Substitutions in an antibody Fv directed at a Vibrio HTH cro/C1-type domain-containing protein

Target, an HTH cro/C1-type domain-containing protein from Vibrio (residues cited without a prefix): MQPNNVNALPSSSDLTSSSTCQLINELRSKRNRINMSQEDLASFCDTSASHISKIENLRVVPRLDTFLRMCLALNVEVTILTR

Starting Fv (heavy chain H: and light chain L:, each numbered sequentially): VH: EVQLQESGPSLVKPSQTLSLTCSVTGDSVTSKNWSWIRKFPGNKLEYMGYIESSGSTEYHPSLKSRISITRDTSKNQYYLQLNSVTTEDTATYYCASGPSRVWGAGTTVTVSS VL: DIVLTQSPATLSVTPGDSVSLSCRASQSVGKLLHWYQQKSHESPRLLIKYASTRESGIPSRFSGSGSGTDFTLSINSVETEDFGMYFCQQLVQFPYTFGGGTKLEIK

This is the structural model for those sequences.
Amino acid sequence: MQPNNVNALPSSSDLTSSSTCQLINELRSKRNRINMSQEDLASFCDTSASHISKIENLRVVPRLDTFLRMCLALNVEVTILTR
Amino acid sequence: EVQLQESGPSLVKPSQTLSLTCSVTGDSVTSKNWSWIRKFPGNKLEYMGYIESSGSTEYHPSLKSRISITRDTSKNQYYLQLNSVTTEDTATYYCASGPSRVWGAGTTVTVSS
Amino acid sequence: DIVLTQSPATLSVTPGDSVSLSCRASQSVGKLLHWYQQKSHESPRLLIKYASTRESGIPSRFSGSGSGTDFTLSINSVETEDFGMYFCQQLVQFPYTFGGGTKLEIK
């Protein structure tokens, strides 16, 4: 048992991980809606279908360049909104 | 190998309901999205709608009031129902996998008195 | 709806010629564009997926290029079996619209 899990506030990395999972799930949903295979997406991203599968199953966090290639393949624009 | 075959009437009278069946072999009707597409005289293609693996549907806005796409997983089939047809619905109707990767052979439906 | 405009409407060529078919989108579709071939009395066949990726089993004389709004299907050294209709389709937003087609015919 990890005592920090019971009494600690989420760290900034925990919040980042939640946002990352949300973004990956949105990309997976987009891929599925157009019946794009993981192999097709992998080819677009210059990576393996196994790597795409691990990303979509939330087993690895993609590098930013891989994430942006996935967005480009799915015609998803990424922008930074300043407050 | 995924194969798709349309079946249904070749002649339907105006105001009636057009009902078509797509029989899917080589894949499950629940494994991906399945579509209905039609080709009008003059070679114009229209993407009518699809049913997702989840069972959710999306329909072309111009058809939304009179179209229905359903499926029967035990028969591995999905269906098009188009109500209140007019002569403008005369077309060759195709079923297709996903947005349109694999197409059926097509069936020509004429709407005429 | 995203409108796809194909040109020319008809292209008359002699076997052995190389040709290019144009598809222009009314707004950016990125690389989410497919090319199909439909011969007389056949259903459409996917040729090029995602603007530039050849579908398995498609001869290397077929190639696709472009992104955003301007796309080209190229056929290097047209063969007699290549005559027929060619359609583009966008996959960015529903309805996944098609272009009006280009008829490739023998001169």
């Amino acid at each position: 048992m990890q005592p920090n899990n019971v009494n600690a506030l989420p760290s900034s990395s925990d919040l980042t991980s939640s946002s990352t999972c949300q973004l990956i799930n949105e990309l997976r949903s987009k891929r599925n809606r157009i019946n794009m295979s993981q192999e097709d997406l992998a080819s677009f991203c210059d990576t393996s279908a196994s790597h795409i599968s691990k990303i979509e199953n939330l087993r690895v966090v993609p590098r930013l360049d891989t994430f942006l290639r996935m967005c480009l393949a799915l015609n998803v624009e990424v922008t930074i909104l300043t407050r | 190998e995924v194969q798709l075959q349309e079946s249904g009437p070749s002649l339907v009278k105006p105001s009636q309901t057009l009902s078509l069946t797509c029989s899917v072999t080589g894949d499950s009707v629940t494994s991906k999205n399945w579509s209905w597409i039609r080709k009008f005289p003059g070679n114009k293609l229209e993407y009518m709608g699809y049913i997702e693996s989840s069972g959710s549907t999306e329909y072309h806005p111009s058809l939304k009031s009179r179209i229905s796409i359903t499926r029967d997983t035990s028969k591995n089939q999905y269906y098009l129902q188009l109500n209140s047809v007019t002569t403008e619905d005369t077309a060759t109707y195709y079923c297709a996998s996903g947005p349109s990767r694999v197409w059926g052979a097509g069936t020509t439906v004429t709407v005429s008195s | 709806d995203i409108v796809l405009t194909q040109s020319p409407a008809t292209l008359s060529v002699t076997p052995g010629d190389s040709v290019s078919l144009s598809c222009r989108a009314s707004q950016s579709v990125g690389k989410l564009l497919h090319w199909y071939q439909q011969k007389s009395h056949e259903s459409p066949r996917l040729l090029i997926k995602y603007a530039s990726t050849r579908e398995s089993g498609i001869p290397s004389r077929f190639s696709g290029s472009g992104s955003g709004t301007d796309f080209t299907l190229s056929i290097n050294s047209v063969e007699t079996e290549d005559f027929g209709m060619y359609f583009c389709q966008q996959l960015v937003q529903f309805p996944y619209t098609f272009g009006g087609g280009t008829k490739l015919e023998i001169k």

All structures here are predicted, and the binding outcomes are computed from them rather than measured.

(1) With H:S97T, L:G30T and L:L91P applied, binding to the target is predicted to be reduced. In the parent sequence, the backbone of L:Gly30 hydrogen-bonds to Asn75, while H:Ser97 and L:Leu91 only graze Asn35 and Ile34, respectively. The mutant cannot be placed reliably on the target, so its contacts offer no explanation. The starting Fv remains the parent sequence.

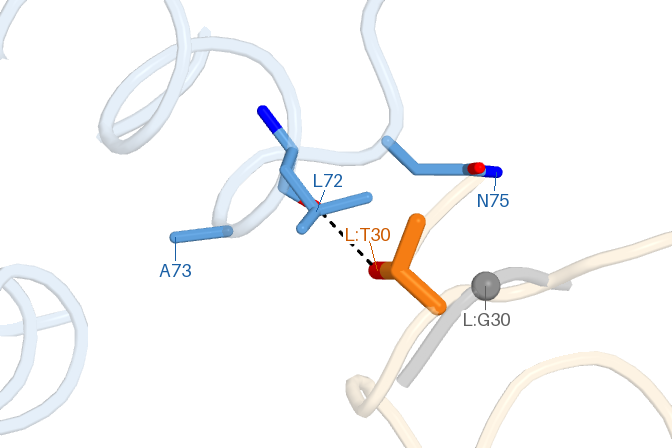
L:G30T near target Leu72, Ala73 and Asn75, with the old residue in gray, the new one in orange and target residues in blue. These views use one predicted model apiece and draw its polar contacts as dashes; only those that persist from model to model count as bonds in the text.

(2) The predicted outcome of H:Y50L and H:E58D is a gain in binding. In CDR-H2, H:Glu58 has no stable partner, whereas the shorter H:Asp58 forms a salt bridge with Arg33. L:Tyr96 also gains a hydrogen bond to that arginine, and H:Leu50, like the tyrosine before it, makes only marginal contact. Better charge pairing plausibly underlies the gain, although the smaller leucine may help by making room. Both substitutions are carried forward.

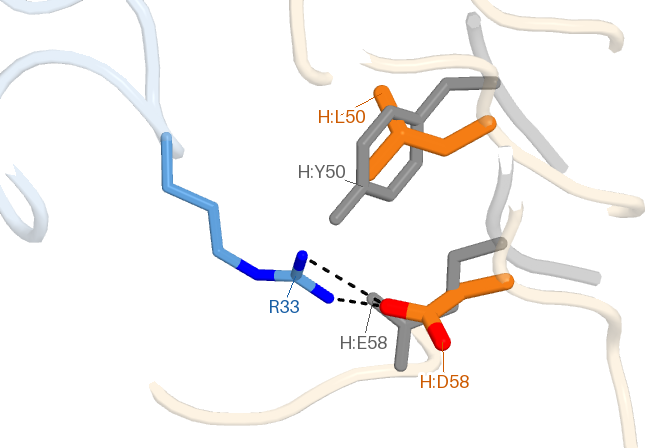
H:E58D and H:Y50L with target Arg33.

(3) Carrying L:G30T and L:L91P, the binder is expected to bind the target much less readily. These positions supply the parent sequence with a backbone hydrogen bond to Asn75 and a faint contact with Ile34, and the mutant yields no dependable complex. Proline restricts the backbone and might distort CDR-L3, but its effect is not separated from that of the threonine. Neither substitution is kept.

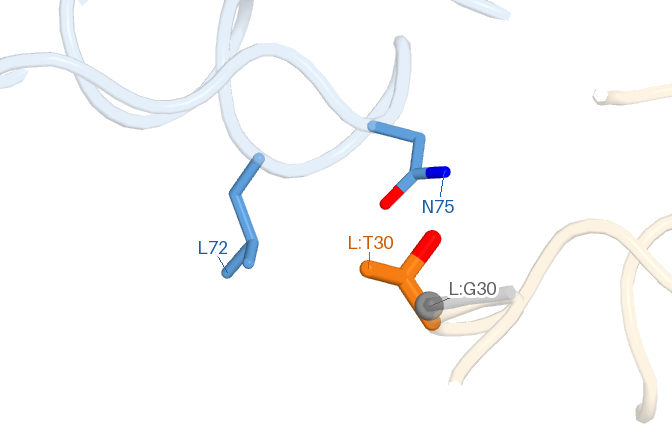
L:G30T with target Leu72 and Asn75.

(4) With L:E55M and L:V92A applied, predicted binding is enhanced. L:Ala92 in CDR-L3 preserves the valine's packing against Asn75 and adds a backbone hydrogen bond to Lys30, and the backbone of L:Ser28 now bonds to Asn75. The smaller side chain may let the light-chain loops settle closer. Neither L:Glu55 nor L:Met55 contacts the target consistently, so any contribution there is unexplained. Both substitutions enter the parent sequence.

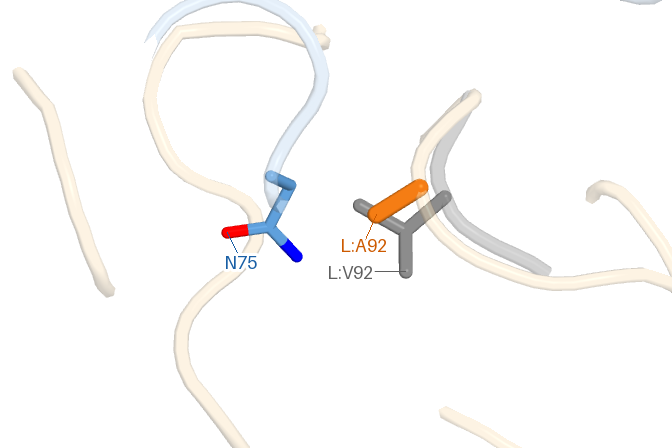
L:V92A with target Asn75.

(5) The computed outcome of H:N33D, H:R101K and L:L91W is a large loss of binding. In the parent sequence, H:Asn33 hydrogen-bonds to the backbone of Asn32, L:Leu91 rests against Ile34, and H:Arg101 brushes Asn35. No reliable binding mode emerges for the mutant. Aspartate lacks the hydrogen-bond donor of asparagine, and tryptophan may crowd Ile34, but both explanations are conjectural. The mutant is discarded.

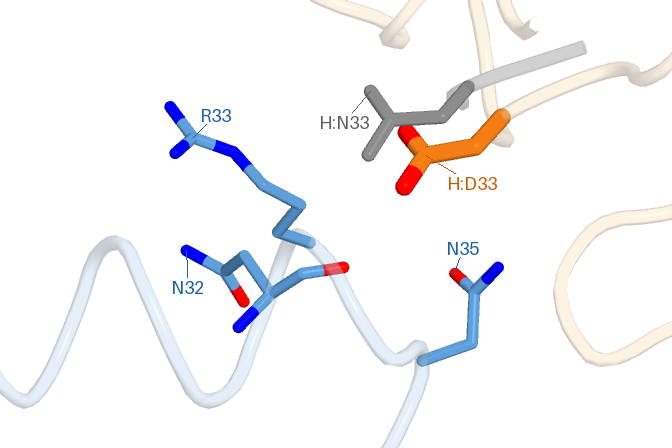
H:N33D with target Asn32, Arg33 and Asn35.

(6) With L:G30T and L:L91P placed in the current parent sequence, the binder is predicted to bind far less readily. L:Thr30 lies against Asn75, but the backbone hydrogen bonds that L:Gly30 and L:Ser28 make to that residue disappear. L:Pro91 scarcely reaches Ile34, and L:Tyr96 loses its packing there as well. The pair therefore appears to loosen both a polar anchor and a hydrophobic one, and it is not retained.

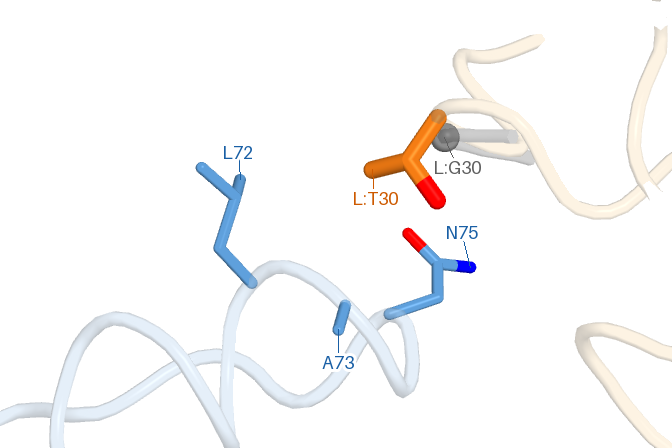
L:G30T with target Leu72, Ala73 and Asn75.

(7) With H:N33I and H:D58E applied, binding is expected to be reduced. H:Glu58 preserves the salt bridge to Arg33 in this background. H:Ile33 in CDR-H1 leans on Arg33, but its nonpolar side chain cannot reproduce the asparagine's hydrogen bond to the Asn32 backbone, which suggests that it is the costlier change. The parent sequence stands.

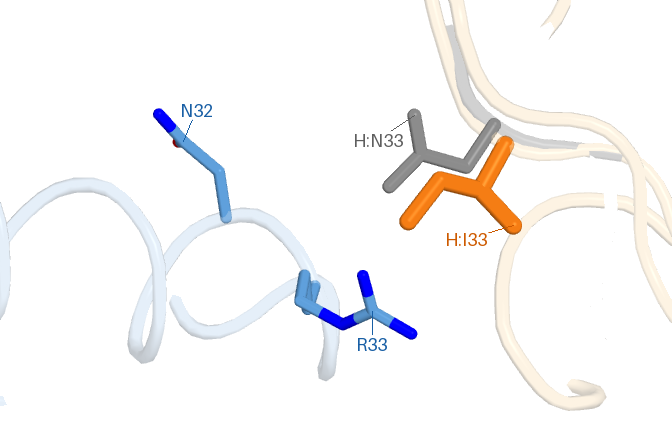
H:N33I with target Asn32 and Arg33.

(8) The predicted outcome of H:D58F and L:Y50R is a severe loss of binding. Phenylalanine removes a carboxylate that pairs with Arg33, and arginine replaces the CDR-L2 ring that lies across Met36, Asp40 and Phe44. The mutant's position on the target is uncertain, but losing either the charge pair or the aromatic surface could be damaging. Both substitutions are dropped.

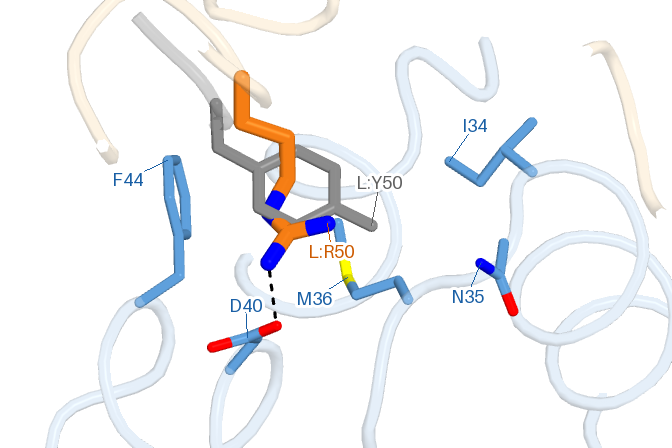
L:Y50R with target Ile34, Asn35, Met36, Asp40 and Phe44.

(9) Bearing L:S28G and L:L32Y, the binder is modelled as binding much less readily. In CDR-L1 of the parent sequence, L:Ser28 bonds through its backbone to Asn75, and L:Leu32 fits against the hydrophobic Ile34 and Leu74. The mutant gives no trustworthy complex. Tyrosine may be too large for the leucine's site, and glycine may make the loop more mobile. The parent sequence is unchanged.

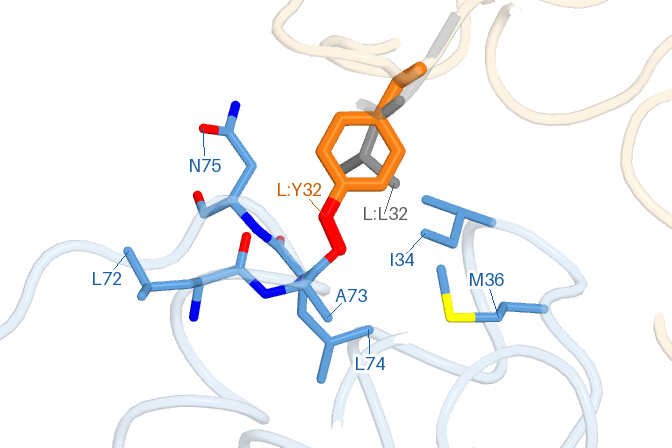
L:L32Y with target Ile34, Met36, Leu72, Ala73, Leu74 and Asn75.

(10) With H:N33R and L:S28T applied, predicted binding is sharply reduced. The contacts do not account for this. H:Arg33 still hydrogen-bonds to the Asn32 backbone and adds packing against target Asn32 and Arg33, L:Thr28 keeps the backbone bond to Asn75, and H:Pro99 gains contact with Asn35. A positive charge beside the target's arginine is one possible penalty. The mutant is set aside.

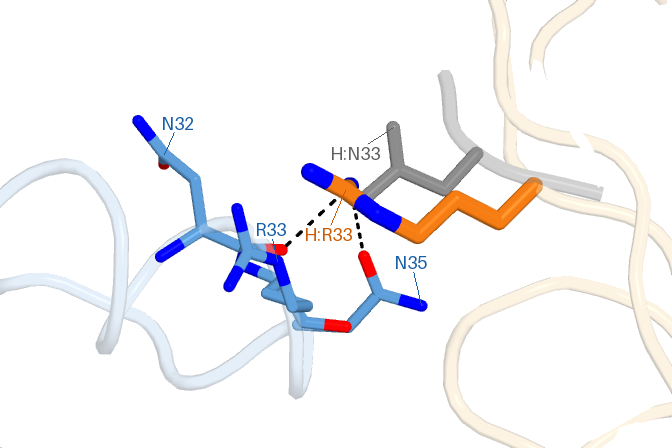
H:N33R with target Asn32, Arg33 and Asn35.

(11) The computed outcome of H:L50E and L:Y50A is a large loss of binding. H:Leu50 has little contact with Arg33, whereas L:Tyr50 covers Met36, Asp40 and Phe44, a surface that alanine is too small to span. Loss of the ring is the likelier cause, but the mutant has no well-defined placement, and a cost from the new glutamate cannot be excluded. Neither substitution is kept.

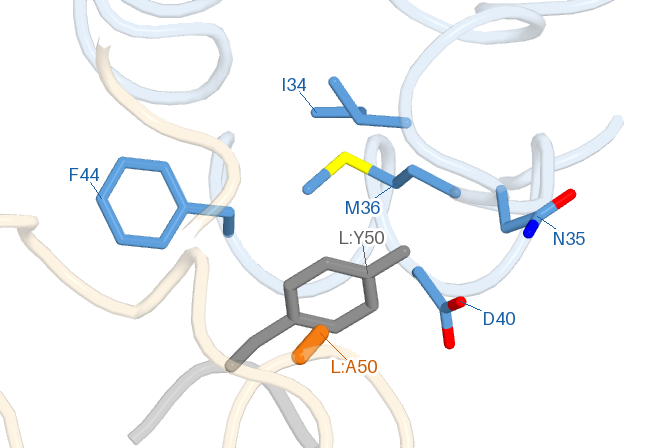
L:Y50A with target Ile34, Asn35, Met36, Asp40 and Phe44.

(12) Carrying H:L50I, L:V29L and L:Y96F, the binder is expected to bind about as before. H:Ile50 and L:Leu29 remain at the fringes of Arg33 and Asn75, respectively. L:Phe96 trades the tyrosine's hydrogen bond to Arg33 for packing and stays against Ile34, while H:Pro99 gains contact with Asn35. The hydroxyl thus seems dispensable in this combination. With no clear gain, the parent sequence is retained.

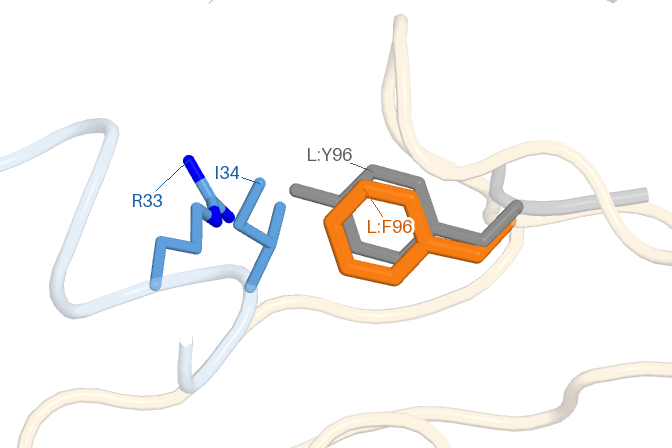
L:Y96F with target Arg33 and Ile34.

(13) With H:N33W and L:A92S applied, binding is predicted to be reduced. H:Trp33 lies against Asn32 and Arg33 but gives up the hydrogen bond to the Asn32 backbone. L:Ser92 keeps the backbone bond to Lys30 and exchanges packing for a hydrogen bond at Asn75, and H:Asp58 adds packing against Arg33. The new contacts apparently fail to compensate for the asparagine, although the serine may share the cost. The mutant is not adopted.

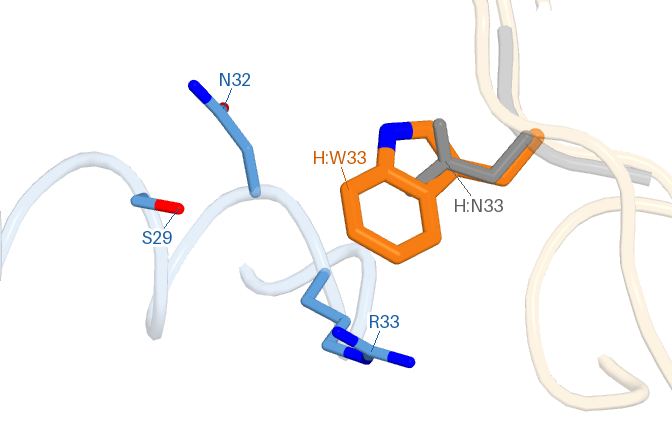
H:N33W with target Ser29, Asn32 and Arg33.

(14) The predicted outcome of H:K32N, L:S28F and L:G30T is a gain in binding. CDR-L1 gives up its backbone hydrogen bonds to Asn75 and engages Leu72. L:Phe28 rests on that leucine, while L:Thr30 hydrogen-bonds to its backbone and packs against both it and Asn75. H:Asn32 only skims Asn35, replacing a lysine with no lasting contact. The hold on Leu72 probably explains the gain, and all three substitutions are carried forward. The result also casts suspicion on L:L91P in mutants 1, 3 and 6, although the threonine may depend on the nearby phenylalanine.

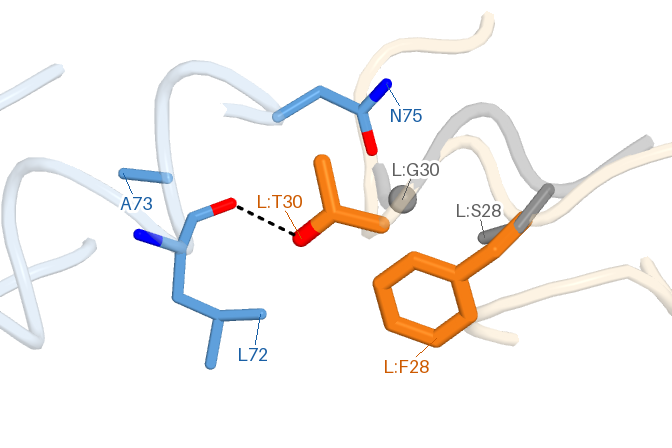
L:G30T and L:S28F with target Leu72, Ala73 and Asn75.

(15) Bearing H:D58K, L:Y50F and L:L91V, the binder is expected to bind less readily. H:Lys58 puts a positive charge beside Arg33 in place of a salt bridge. L:Phe50 still meets Met36 and Asp40 but loses Phe44, L:Val91 stays against Ile34, and L:Thr30 loses its bond to the Leu72 backbone. Repulsion is a likely contributor, alongside the lost light-chain contacts. The parent sequence stands.

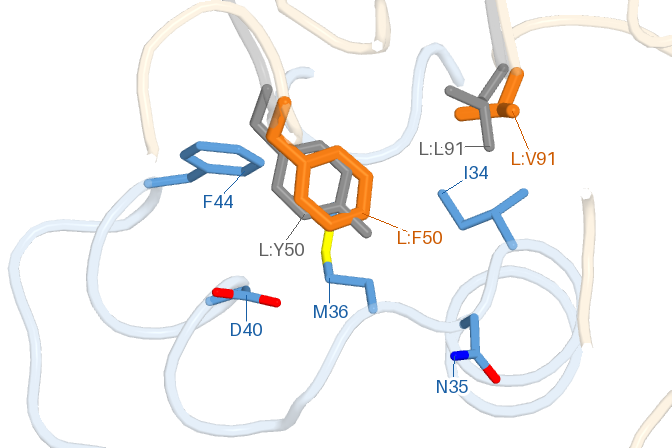
L:Y50F and L:L91V with target Ile34, Asn35, Met36, Asp40 and Phe44.

(16) The computed outcome of L:F94Y and L:Y96W is no real change in binding. L:Trp96 maintains the packing against Ile34 and extends it to Arg33, while L:Tyr94 loses the phenylalanine's glancing contact with that arginine. L:Tyr50 gains a hydrogen bond to the Met36 backbone. Together with mutant 12, this suggests that several aromatic rings can stand in for L:Tyr96. Neither substitution is carried forward.

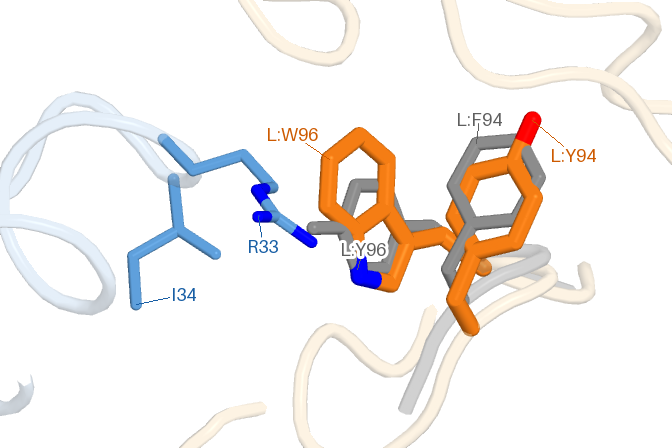
L:Y96W and L:F94Y with target Arg33 and Ile34.

(17) With L:F28Y and L:K31S applied, predicted binding is reduced. Where L:Phe28 packs against Leu72, L:Tyr28 only grazes Leu72 and Asn75. L:Ser31, like the lysine, contacts Phe44. The added ring hydroxyl may suit the leucine surface poorly, though serine also offers Phe44 less nonpolar surface. The mutant is discarded.

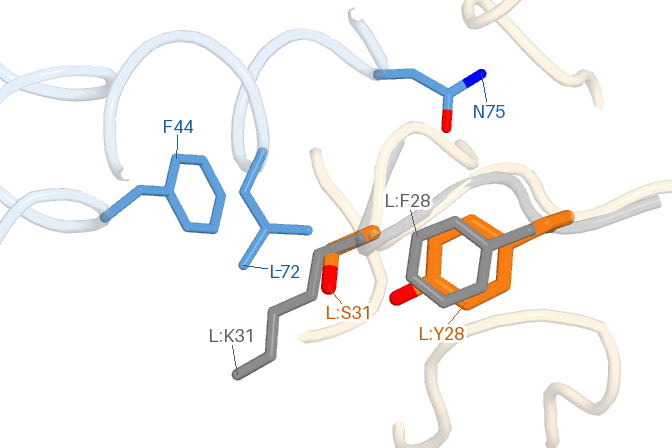
L:F28Y and L:K31S with target Phe44, Leu72 and Asn75.

Mutant 14 is the best design overall, combining H:K32N, H:Y50L, H:E58D, L:S28F, L:G30T, L:E55M and L:V92A. Its interface is modelled with confidence, and its predicted binding is far better than that of the starting Fv.

Final sequence: VH: EVQLQESGPSLVKPSQTLSLTCSVTGDSVTSNNWSWIRKFPGNKLEYMGLIESSGSTDYHPSLKSRISITRDTSKNQYYLQLNSVTTEDTATYYCASGPSRVWGAGTTVTVSS VL: DIVLTQSPATLSVTPGDSVSLSCRASQFVTKLLHWYQQKSHESPRLLIKYASTRMSGIPSRFSGSGSGTDFTLSINSVETEDFGMYFCQQLAQFPYTFGGGTKLEIK

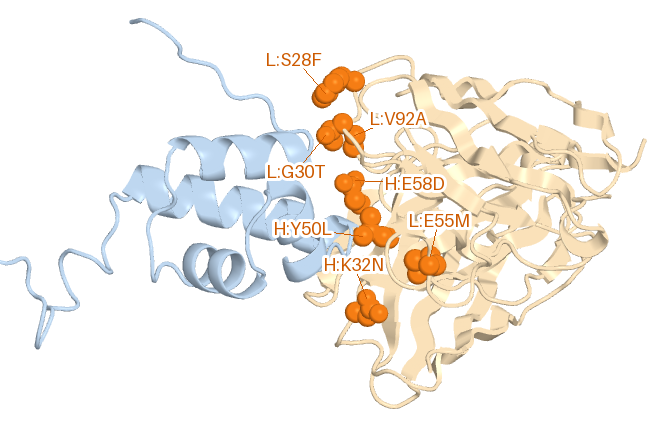
The final complex, with the target in pale blue, the binder in pale orange and side chains that differ from the starting Fv as orange spheres.

On the heavy chain, the predictions favor acidic and small polar side chains around target Arg33. H:Asp58 and H:Glu52 form salt bridges with it, and the neutral amide of H:Asn33 suits the backbone of Asn32 and Arg33.

Elsewhere they mainly favor nonpolar packing. Ile34 is met by L:Leu32, L:Leu91, H:Pro99 and an aromatic ring at L:96, with L:Leu32 also reaching Leu74. L:Tyr50 spans Met36, Asp40 and Phe44, flanked by L:Lys49, which pairs with Asp40, and L:Lys31, which lies against Phe44. Leu72 is best served by L:Phe28 together with L:Thr30, and the small L:Ala92 fits against Asn75 while its backbone bonds to Lys30.

The predictions disfavor positive charge near Arg33, replacement of H:Asn33 or L:Tyr50, proline or tryptophan at L:91, and tyrosine at L:28 or L:32. Because every mutant combines substitutions, these preferences at single positions remain inferences.